# Nanobody against a bacterial DUF5655 domain protein: what the interface asks for

The target is a DUF5655 domain-containing protein from Bacteria, and the binder is a nanobody (VHH).

Target sequence: MIPASERAFFIGHESALPIYERLREAVCALDEGIEVRVGRSQLSFYGRHMFAAVSFLKARKAADRPPVYLTLTVGLPFRLDTPRVDVATEPYPGRWTHHLTLSLEADVDEELMAWVAEAYDFSEAKR

Starting nanobody: QVQLVESGGGLVQAGGSLRLSCAASGRRRKPRGMGWFRQAPGKEREFVAAIKTVFEKTYYADSVKGRFTISRDNAKNTVYLQMNSLKPEDTAVYYCAAGDGFYFDYDDEDSYTYWGQGTQVTVSS

Folding the sequences together gives this model.
């Protein structure tokens, strides 16, 4: 069950909540110490540092953006080579920010979770 | 990084049961998958069972389906192998293994980065 503060982030976007529920369960299963912090524009997953976040960022162009979506943001030490990534930027050398648009619960799959786990490891390895 | 410690091995008569445990330590993040392999004398190590951390899907070698059950305790970072209806052919050293790789095939030894030292299971006739 998702805390009330996190559910409140989805007011006006309730149809995306099932995607978040599945993602949250999968991410938190990686480590019992993972915390979710509620921000104004995103929900952030934290170990010692933030390693992933969800938002309604419009990373995909409007013509291709599904009516129900949730944007996952992950940081990795490399650029993912997959059509599932809508935007990839390298704000610092060796640190790649990726935005992926999720539109179905099934988009939270083993491949996605491998990238999230890698992001967690990358984040935990930082000073 | 990840240390795996098996326990629960021993000597049992055919038809009996044993429960193996594998405790993972060394970091808080759970591996993407954990599994059991076994190696009988003079044979290559073979896949027995695996469980994935996310979505908790389980997999079994055909030779153990219906007799062995893999499970995990999420809070203890521990995986169990309940072995029922044991046969002399199940005699082997049983290894716990854990994998974190970007590509994870549950029955492929190369997918597993961390290995325990093994625990002996001997099934007498």

Structures and outcomes on this page are all computed: "better" and "worse" come from predicted interfaces, not from measured affinities. Whether any of these designs really binds is unknown. Numbering runs sequentially along each chain as shown, so the nanobody positions do not follow an antibody scheme.

## The site and the starting contacts

The site combines two helical stretches of the target with nearby loops. One stretch runs from R22 to L30 and leads into the acidic loop residues D31 and E32. The other runs from E110 to D121 and offers both greasy residues (M113, A114, W115) and acidic ones (E110, D121).

In the starting model, the nanobody's CDR1 handles most of the charge. R28 forms a salt bridge with the target's D31, R29 forms one with D121 while lying against L30 and Y120, and R32 forms one with E110 and also touches A114. K30 hydrogen-bonds to L30, backbone to backbone. In CDR2, V54 sits against A26 and M113, and F55 against R22 and A26. In CDR3, F102 rests on A114 and W115. From the framework, the backbone of A75 hydrogen-bonds to E32.

Each design below changes the best design so far, which at first is the starting nanobody.

## CDR1 arginines and the target's acidic residues

Under R29I + R32K, binding to the target is predicted to be worse. Both positions are in CDR1. R29 pairs with the target's D121 and R32 with E110; after the swaps, the model no longer settles on a reliable placement. Isoleucine has no charge to offer D121, which probably hurts, although R32K keeps its charge and the two effects cannot be separated. The starting nanobody stays the best design so far.

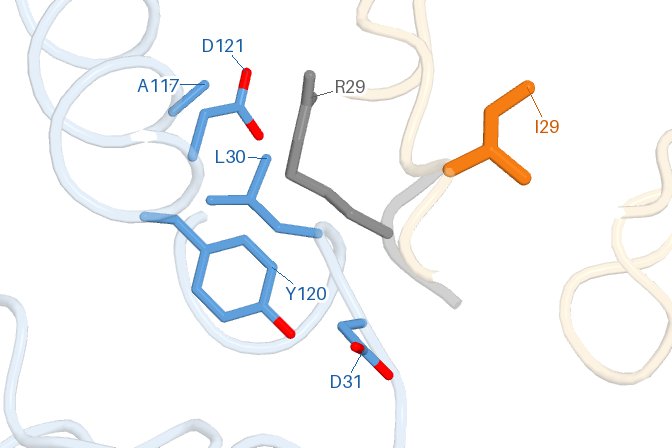
R29I, laid onto the earlier design's pose, with the target's L30, D31, Y120 and D121 in blue, the old side chain in gray and the new one in orange. The close-ups each come from a single predicted structure, whose polar contacts are dashed; the discussion ignores those that don't recur across predictions.

Bottom line on R28L + R29E + K52R + F55I: poorer predicted binding. The two CDR1 swaps remove the partners of the target's D31 and D121, and R29E puts a negative charge where a positive one was, so repulsion from D121 is a likely problem. In CDR2, K52 has only a marginal contact with E110 to begin with, while F55 gives up its aromatic ring. With no dependable pose for the variant, the share of each swap stays open, and the start is kept.

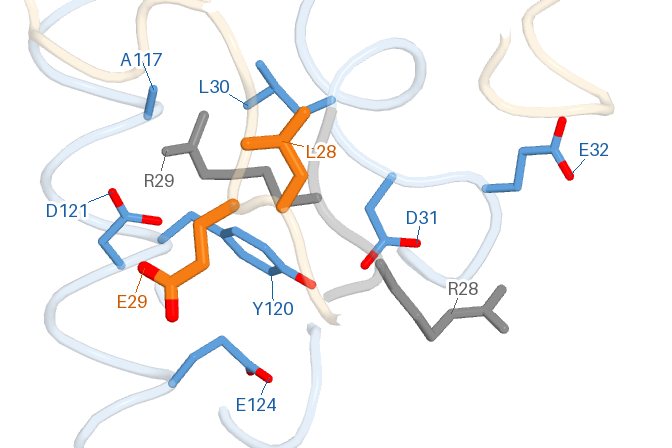
R28L and R29E, laid onto the earlier design's pose, near the target's D31, E32, Y120 and D121.

## CDR1 together with the CDR2 and CDR3 contacts

With the best design so far as the baseline, R28K + V54T + F55V + F102K is predicted to lower affinity for the target. R28K preserves the positive charge facing D31. The other swaps alter the greasy contacts: V54 and F55 in CDR2 touch A26, and F102 in CDR3 covers A114 and W115. A charged lysine in place of that phenylalanine is probably a poor match for the target's tryptophan. The interface is not confidently modelled afterwards, and the start carries on unchanged.

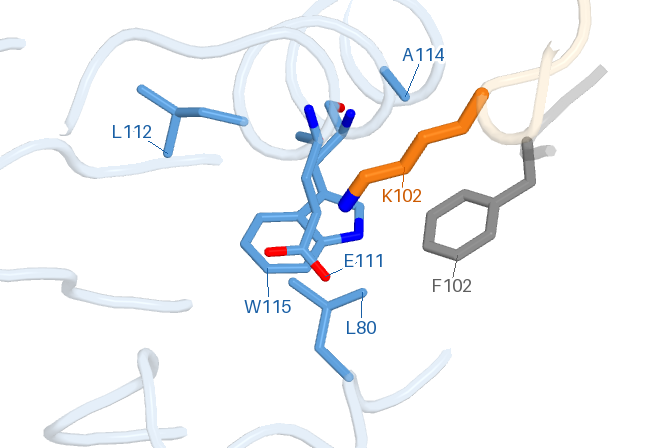
F102K, laid onto the earlier design's pose, beside the target's L80, A114 and W115.

Binding after R28Q + K52Y is predicted to be weaker. R28 starts out in a salt bridge with the target's D31, while K52, in CDR2, only grazes E110. Glutamine is polar but neutral, so the loss of charge pairing at D31 is a plausible cause; what tyrosine does at 52 cannot be read from an uncertain model. The start remains the reference.

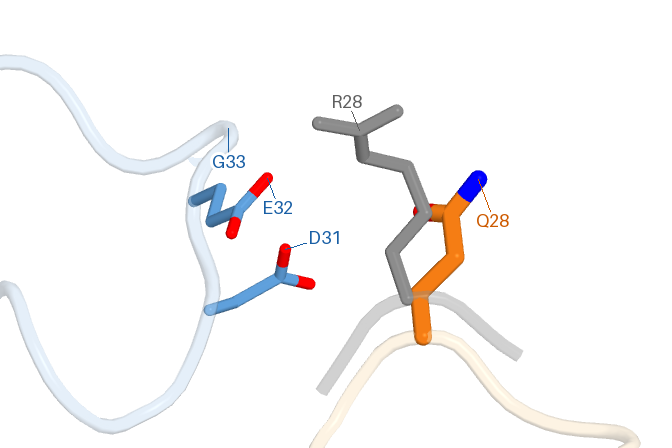
R28Q near the target's D31, E32 and G33.

Relative to the best design so far, R28S + R29L + K30M + F102L is expected to weaken the association with the target. Three neighboring CDR1 residues change at once, along with the CDR3 phenylalanine. The salt bridges from R28 to D31 and from R29 to D121 both lose their charged partner, which likely matters. K30 holds L30 through its backbone, so its side chain is not the obvious issue. F102L stays greasy but loses the ring. None of these edits is carried forward.

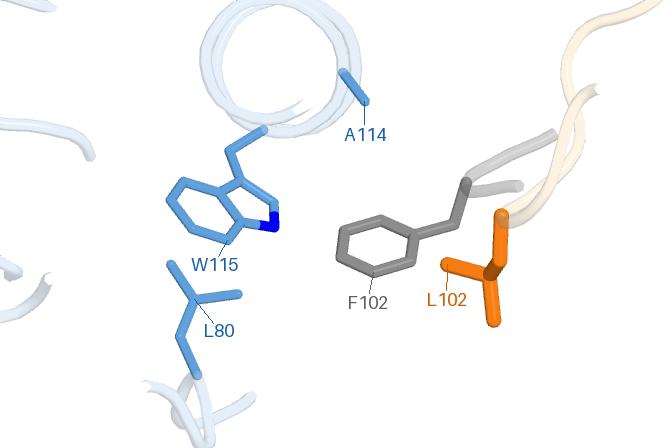
F102L, laid onto the earlier design's pose, beside the target's L80, A114 and W115.

R28L + R32S + F55Y + F102I is likely a setback, by the model's estimate. R28 and R32 are the partners of the target's D31 and E110, and neither leucine nor serine can replace their charge. F55Y keeps an aromatic ring next to R22 and A26, whereas F102I trades a ring for a branched aliphatic chain over A114 and W115. The loss of two positive charges is the simplest explanation, though not an isolated one. The start still leads.

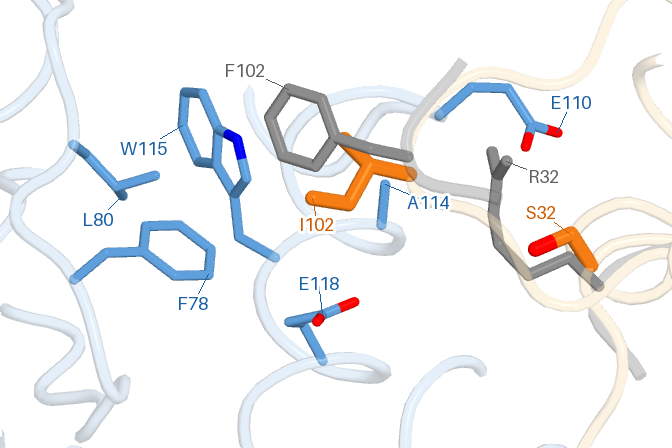
F102I and R32S, laid onto the earlier design's pose, with the target's E110, A114, W115 and E118.

Under R28K + T53S + V54I + F102Q, binding to the target is predicted to be worse. The charge at 28 is kept, T53 has only a slight contact with the target's A29, and V54I is a small, greasy enlargement beside A26 and M113. F102Q is the sharpest change in character, placing a polar amide where a phenylalanine covers A114 and W115, so it is a reasonable suspect. No trustworthy pose exists to confirm that, and the start is retained.

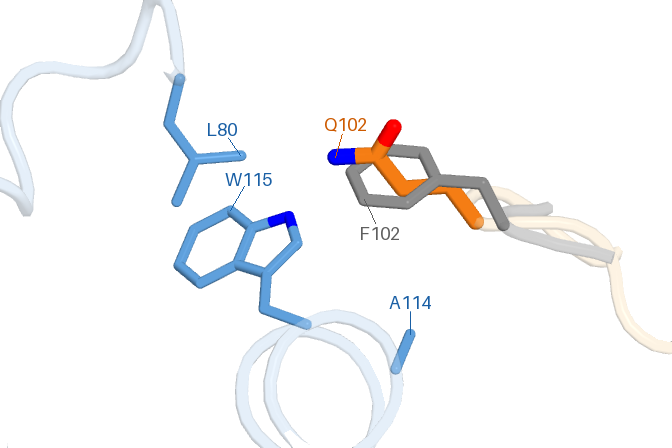
F102Q beside the target's L80, A114 and W115.

## The edge of CDR1 and the two phenylalanines

Bottom line on R27K + R29L + K52L + F55R: poorer binding, as predicted. R27, at the edge of CDR1, makes only a fleeting contact with the target's D121; R29 is the residue in a salt bridge with it. R29L removes that charge, and F55R brings a positive charge close to the target's own R22, so unfavorable electrostatics may contribute at both places. The swaps are dropped.

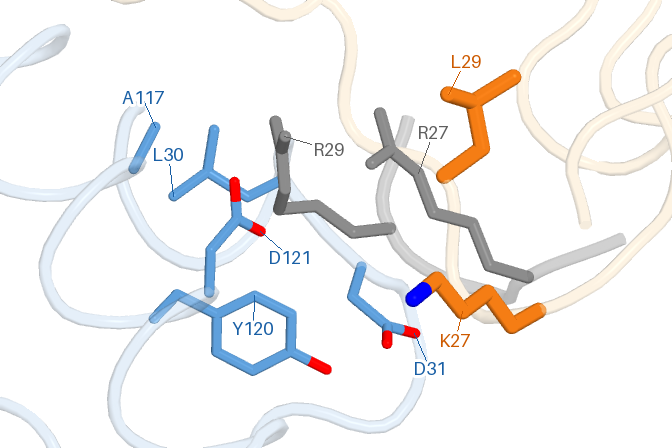
R29L and R27K, laid onto the earlier design's pose, near the target's L30, Y120 and D121.

With the best design so far as the baseline, R27N + F102V is predicted to lower affinity for the target. Since R27 contributes little direct contact, the more telling change may be at F102, where valine is smaller and has no ring to set against the target's W115. The pair is not split, however, and the model gives no firm interface to inspect. The start stands.

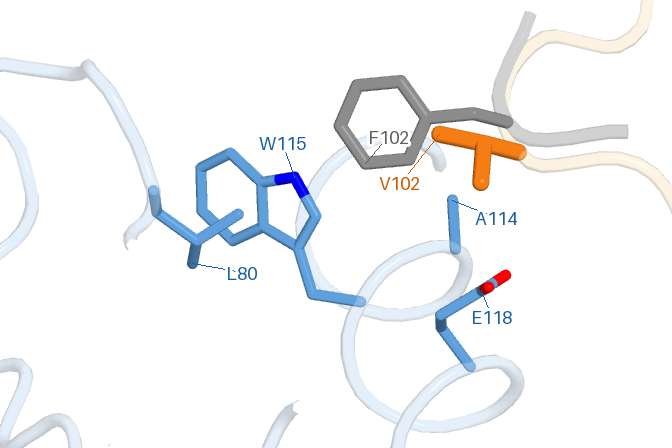
F102V, laid onto the earlier design's pose, beside the target's A114, W115 and E118.

Binding after F55N + F102Y is modelled as weaker. F55N replaces an aromatic side chain with a small polar one beside R22 and A26, a likely loss of greasy contact. F102Y is much milder, since it keeps the ring and adds a hydroxyl group. Which swap costs more is unresolved, and neither is kept.

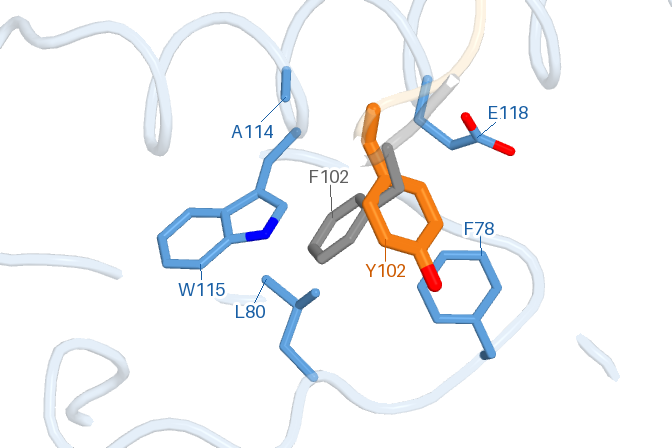
F102Y, laid onto the earlier design's pose, beside the target's F78, L80, A114 and W115.

Relative to the best design so far, V54F + F55S is predicted to weaken the association with the target. These neighbors in CDR2 trade character: the aromatic ring moves from 55 to 54, where V54 had been touching A26 and M113. Serine is too small and polar to replace what F55 offers to R22 and A26, and the ring at 54 apparently does not compensate. The start is still the one to build on.

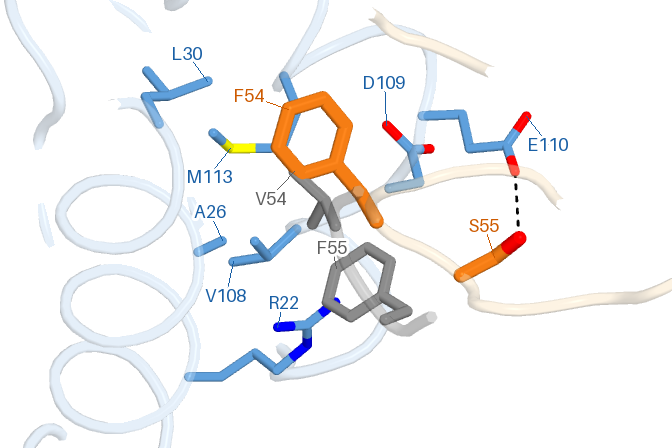
V54F and F55S near the target's R22, A26, L30 and M113.

## CDR2 and CDR3 around E110

K52R + T53W + Y103L + D107T is likely an improvement, and a large one by prediction. K52 barely reaches the target's E110 beforehand; R52 now lies against it and forms a salt bridge. Nearby, the unchanged Y106 of CDR3 gains a hydrogen bond to E110, and R32 shifts its packing from A114 to E110. W53, L103 and T107 show no lasting contact with the target. The new charge pairing at E110 fits the gain, but the four swaps are not tested apart. All four carry forward in the new best design so far.

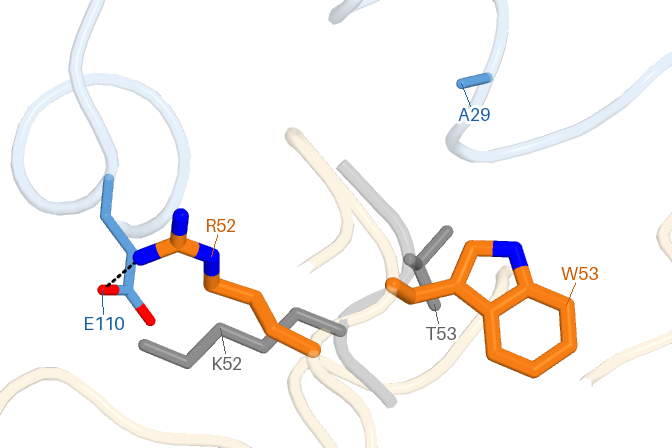
K52R and T53W near the target's A29 and E110.

Under R28V + R52H, binding to the target is predicted to be far worse. R28 pairs with D31, and R52 with E110. Valine is neutral and histidine is usually mostly neutral, so weakened charge pairing at both acidic residues is the probable reason. The model loses its confident placement, and R28 and R52 both stay.

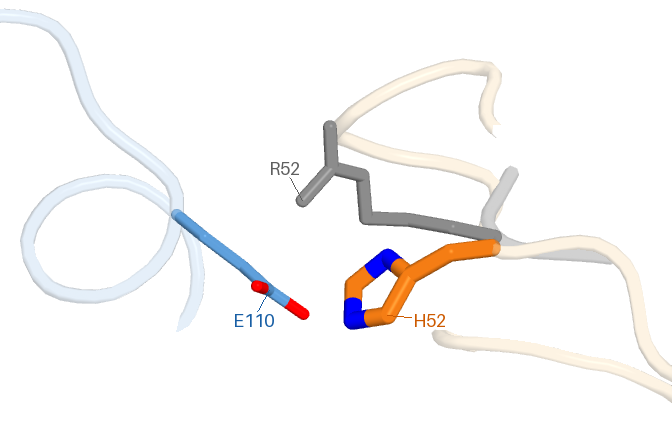
R52H, laid onto the earlier design's pose, beside the target's E110.

Bottom line on R28T + R52K + E56G + F102Y: much poorer predicted binding. R28T gives up the charge opposite D31, a likely cost. R52K keeps its charge, E56 has no steady contact with the target, and F102Y keeps its ring. By now F102 reaches F78, L80 and E118 as well as A114 and W115, so even a modest swap there touches a broad contact. The blame cannot be divided, and the previous best is kept.

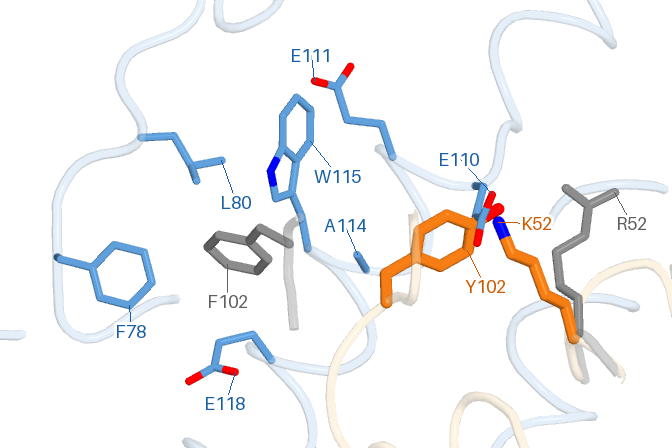
F102Y and R52K, laid onto the earlier design's pose, with the target's L80, E110, A114 and W115.

## The greasy contacts of CDR2 and CDR3, and CDR1 again

With the best design so far as the baseline, V54I + D110S is predicted to raise affinity for the target. V54 touches A26 and M113; I54 keeps both and adds A29 and L30. The slightly larger greasy side chain suits this pocket of small and aliphatic residues, which probably helps. D110, in CDR3, has no steady contact before or after its change to serine, so any contribution from it is not visible. Both swaps join the best design so far.

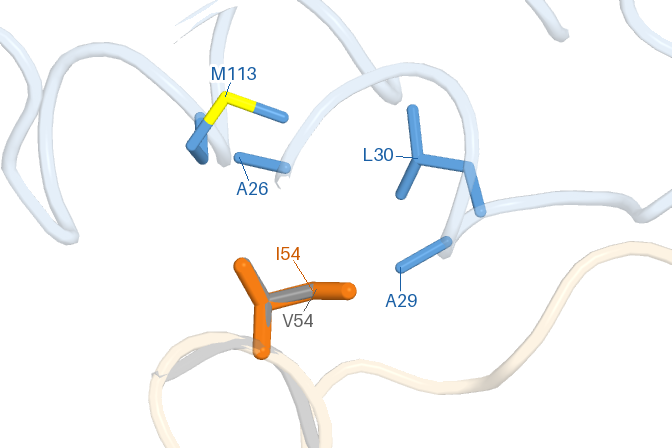
V54I among the target's A26, A29, L30 and M113.

Binding after F55M + F102N is predicted to be far weaker. F55 now touches V108, D109 and M113 in addition to R22 and A26, and F102 still covers W115 and its neighbors. Methionine remains greasy but is not aromatic, while asparagine is small and polar, so F102N is the harsher change on chemical grounds. No reliable pose survives, and both phenylalanines are retained.

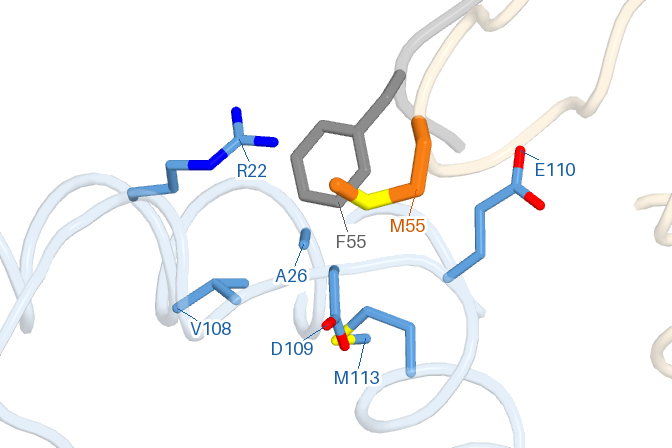
F55M near the target's R22, A26, V108 and M113.

Relative to the best design so far, R28Y + R29H + K30I + F55V is expected to weaken the association with the target greatly. R28 and R29 hold D31 and D121 through salt bridges, and their replacements largely give up that charge. K30 contacts L30 through its backbone, and F55V shrinks an aromatic contact in CDR2. Lost charge is again a sensible inference, with F55V a possible contributor. These swaps are not adopted.

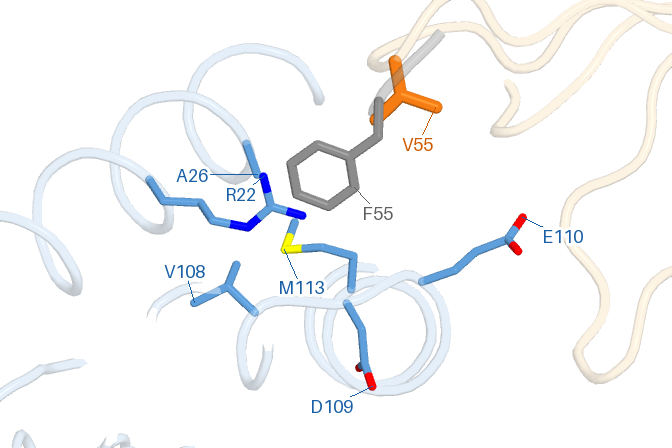
F55V, laid onto the earlier design's pose, near the target's R22, A26, V108 and M113.

## The final design

The overall best is the design that adds V54I + D110S to K52R + T53W + Y103L + D107T. It is predicted to be far better than the start, with a confidently modelled interface.

Final nanobody: QVQLVESGGGLVQAGGSLRLSCAASGRRRKPRGMGWFRQAPGKEREFVAAIRWIFEKTYYADSVKGRFTISRDNAKNTVYLQMNSLKPEDTAVYYCAAGDGFLFDYTDESSYTYWGQGTQVTVSS

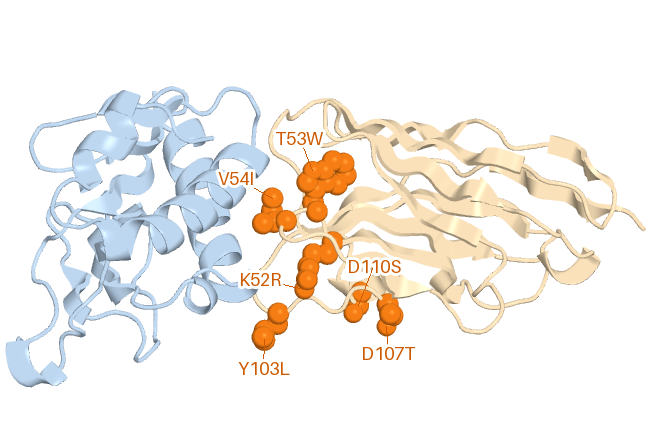
The whole final complex, with the target in pale blue, the nanobody in pale orange and the side chains that differ from the start as orange spheres.

## What this target wants from a binder

The predictions favor positive charge set against the target's acidic residues: R28 at D31, R29 at D121, and R32 and R52 at E110. Neutral swaps at these positions appear only in designs that fare worse. Lysine is not a proven substitute: it also appears in losing designs at 28, 32 and 52, always with other swaps. R52 itself occurs in one losing design, alongside damaging-looking changes in CDR1, so it is no guarantee on its own.

Between the charges, the predictions favor greasy side chains. Position 54 suits a mid-sized aliphatic residue; isoleucine gains contacts in the final design, though it also sits in an earlier losing combination. Positions 55 and 102 are best left as phenylalanine. Every replacement tried there, whether polar, charged, aliphatic or tyrosine, belongs to a losing design, but never as a lone swap, so the cost of each is uncertain.

What to avoid, then, is removing arginines that face acidic residues, placing negative charge near D121, and putting polar or charged groups where F102 meets W115. K30 mainly offers a backbone contact, and the roles of W53, L103, T107 and S110 remain unexplained by contacts.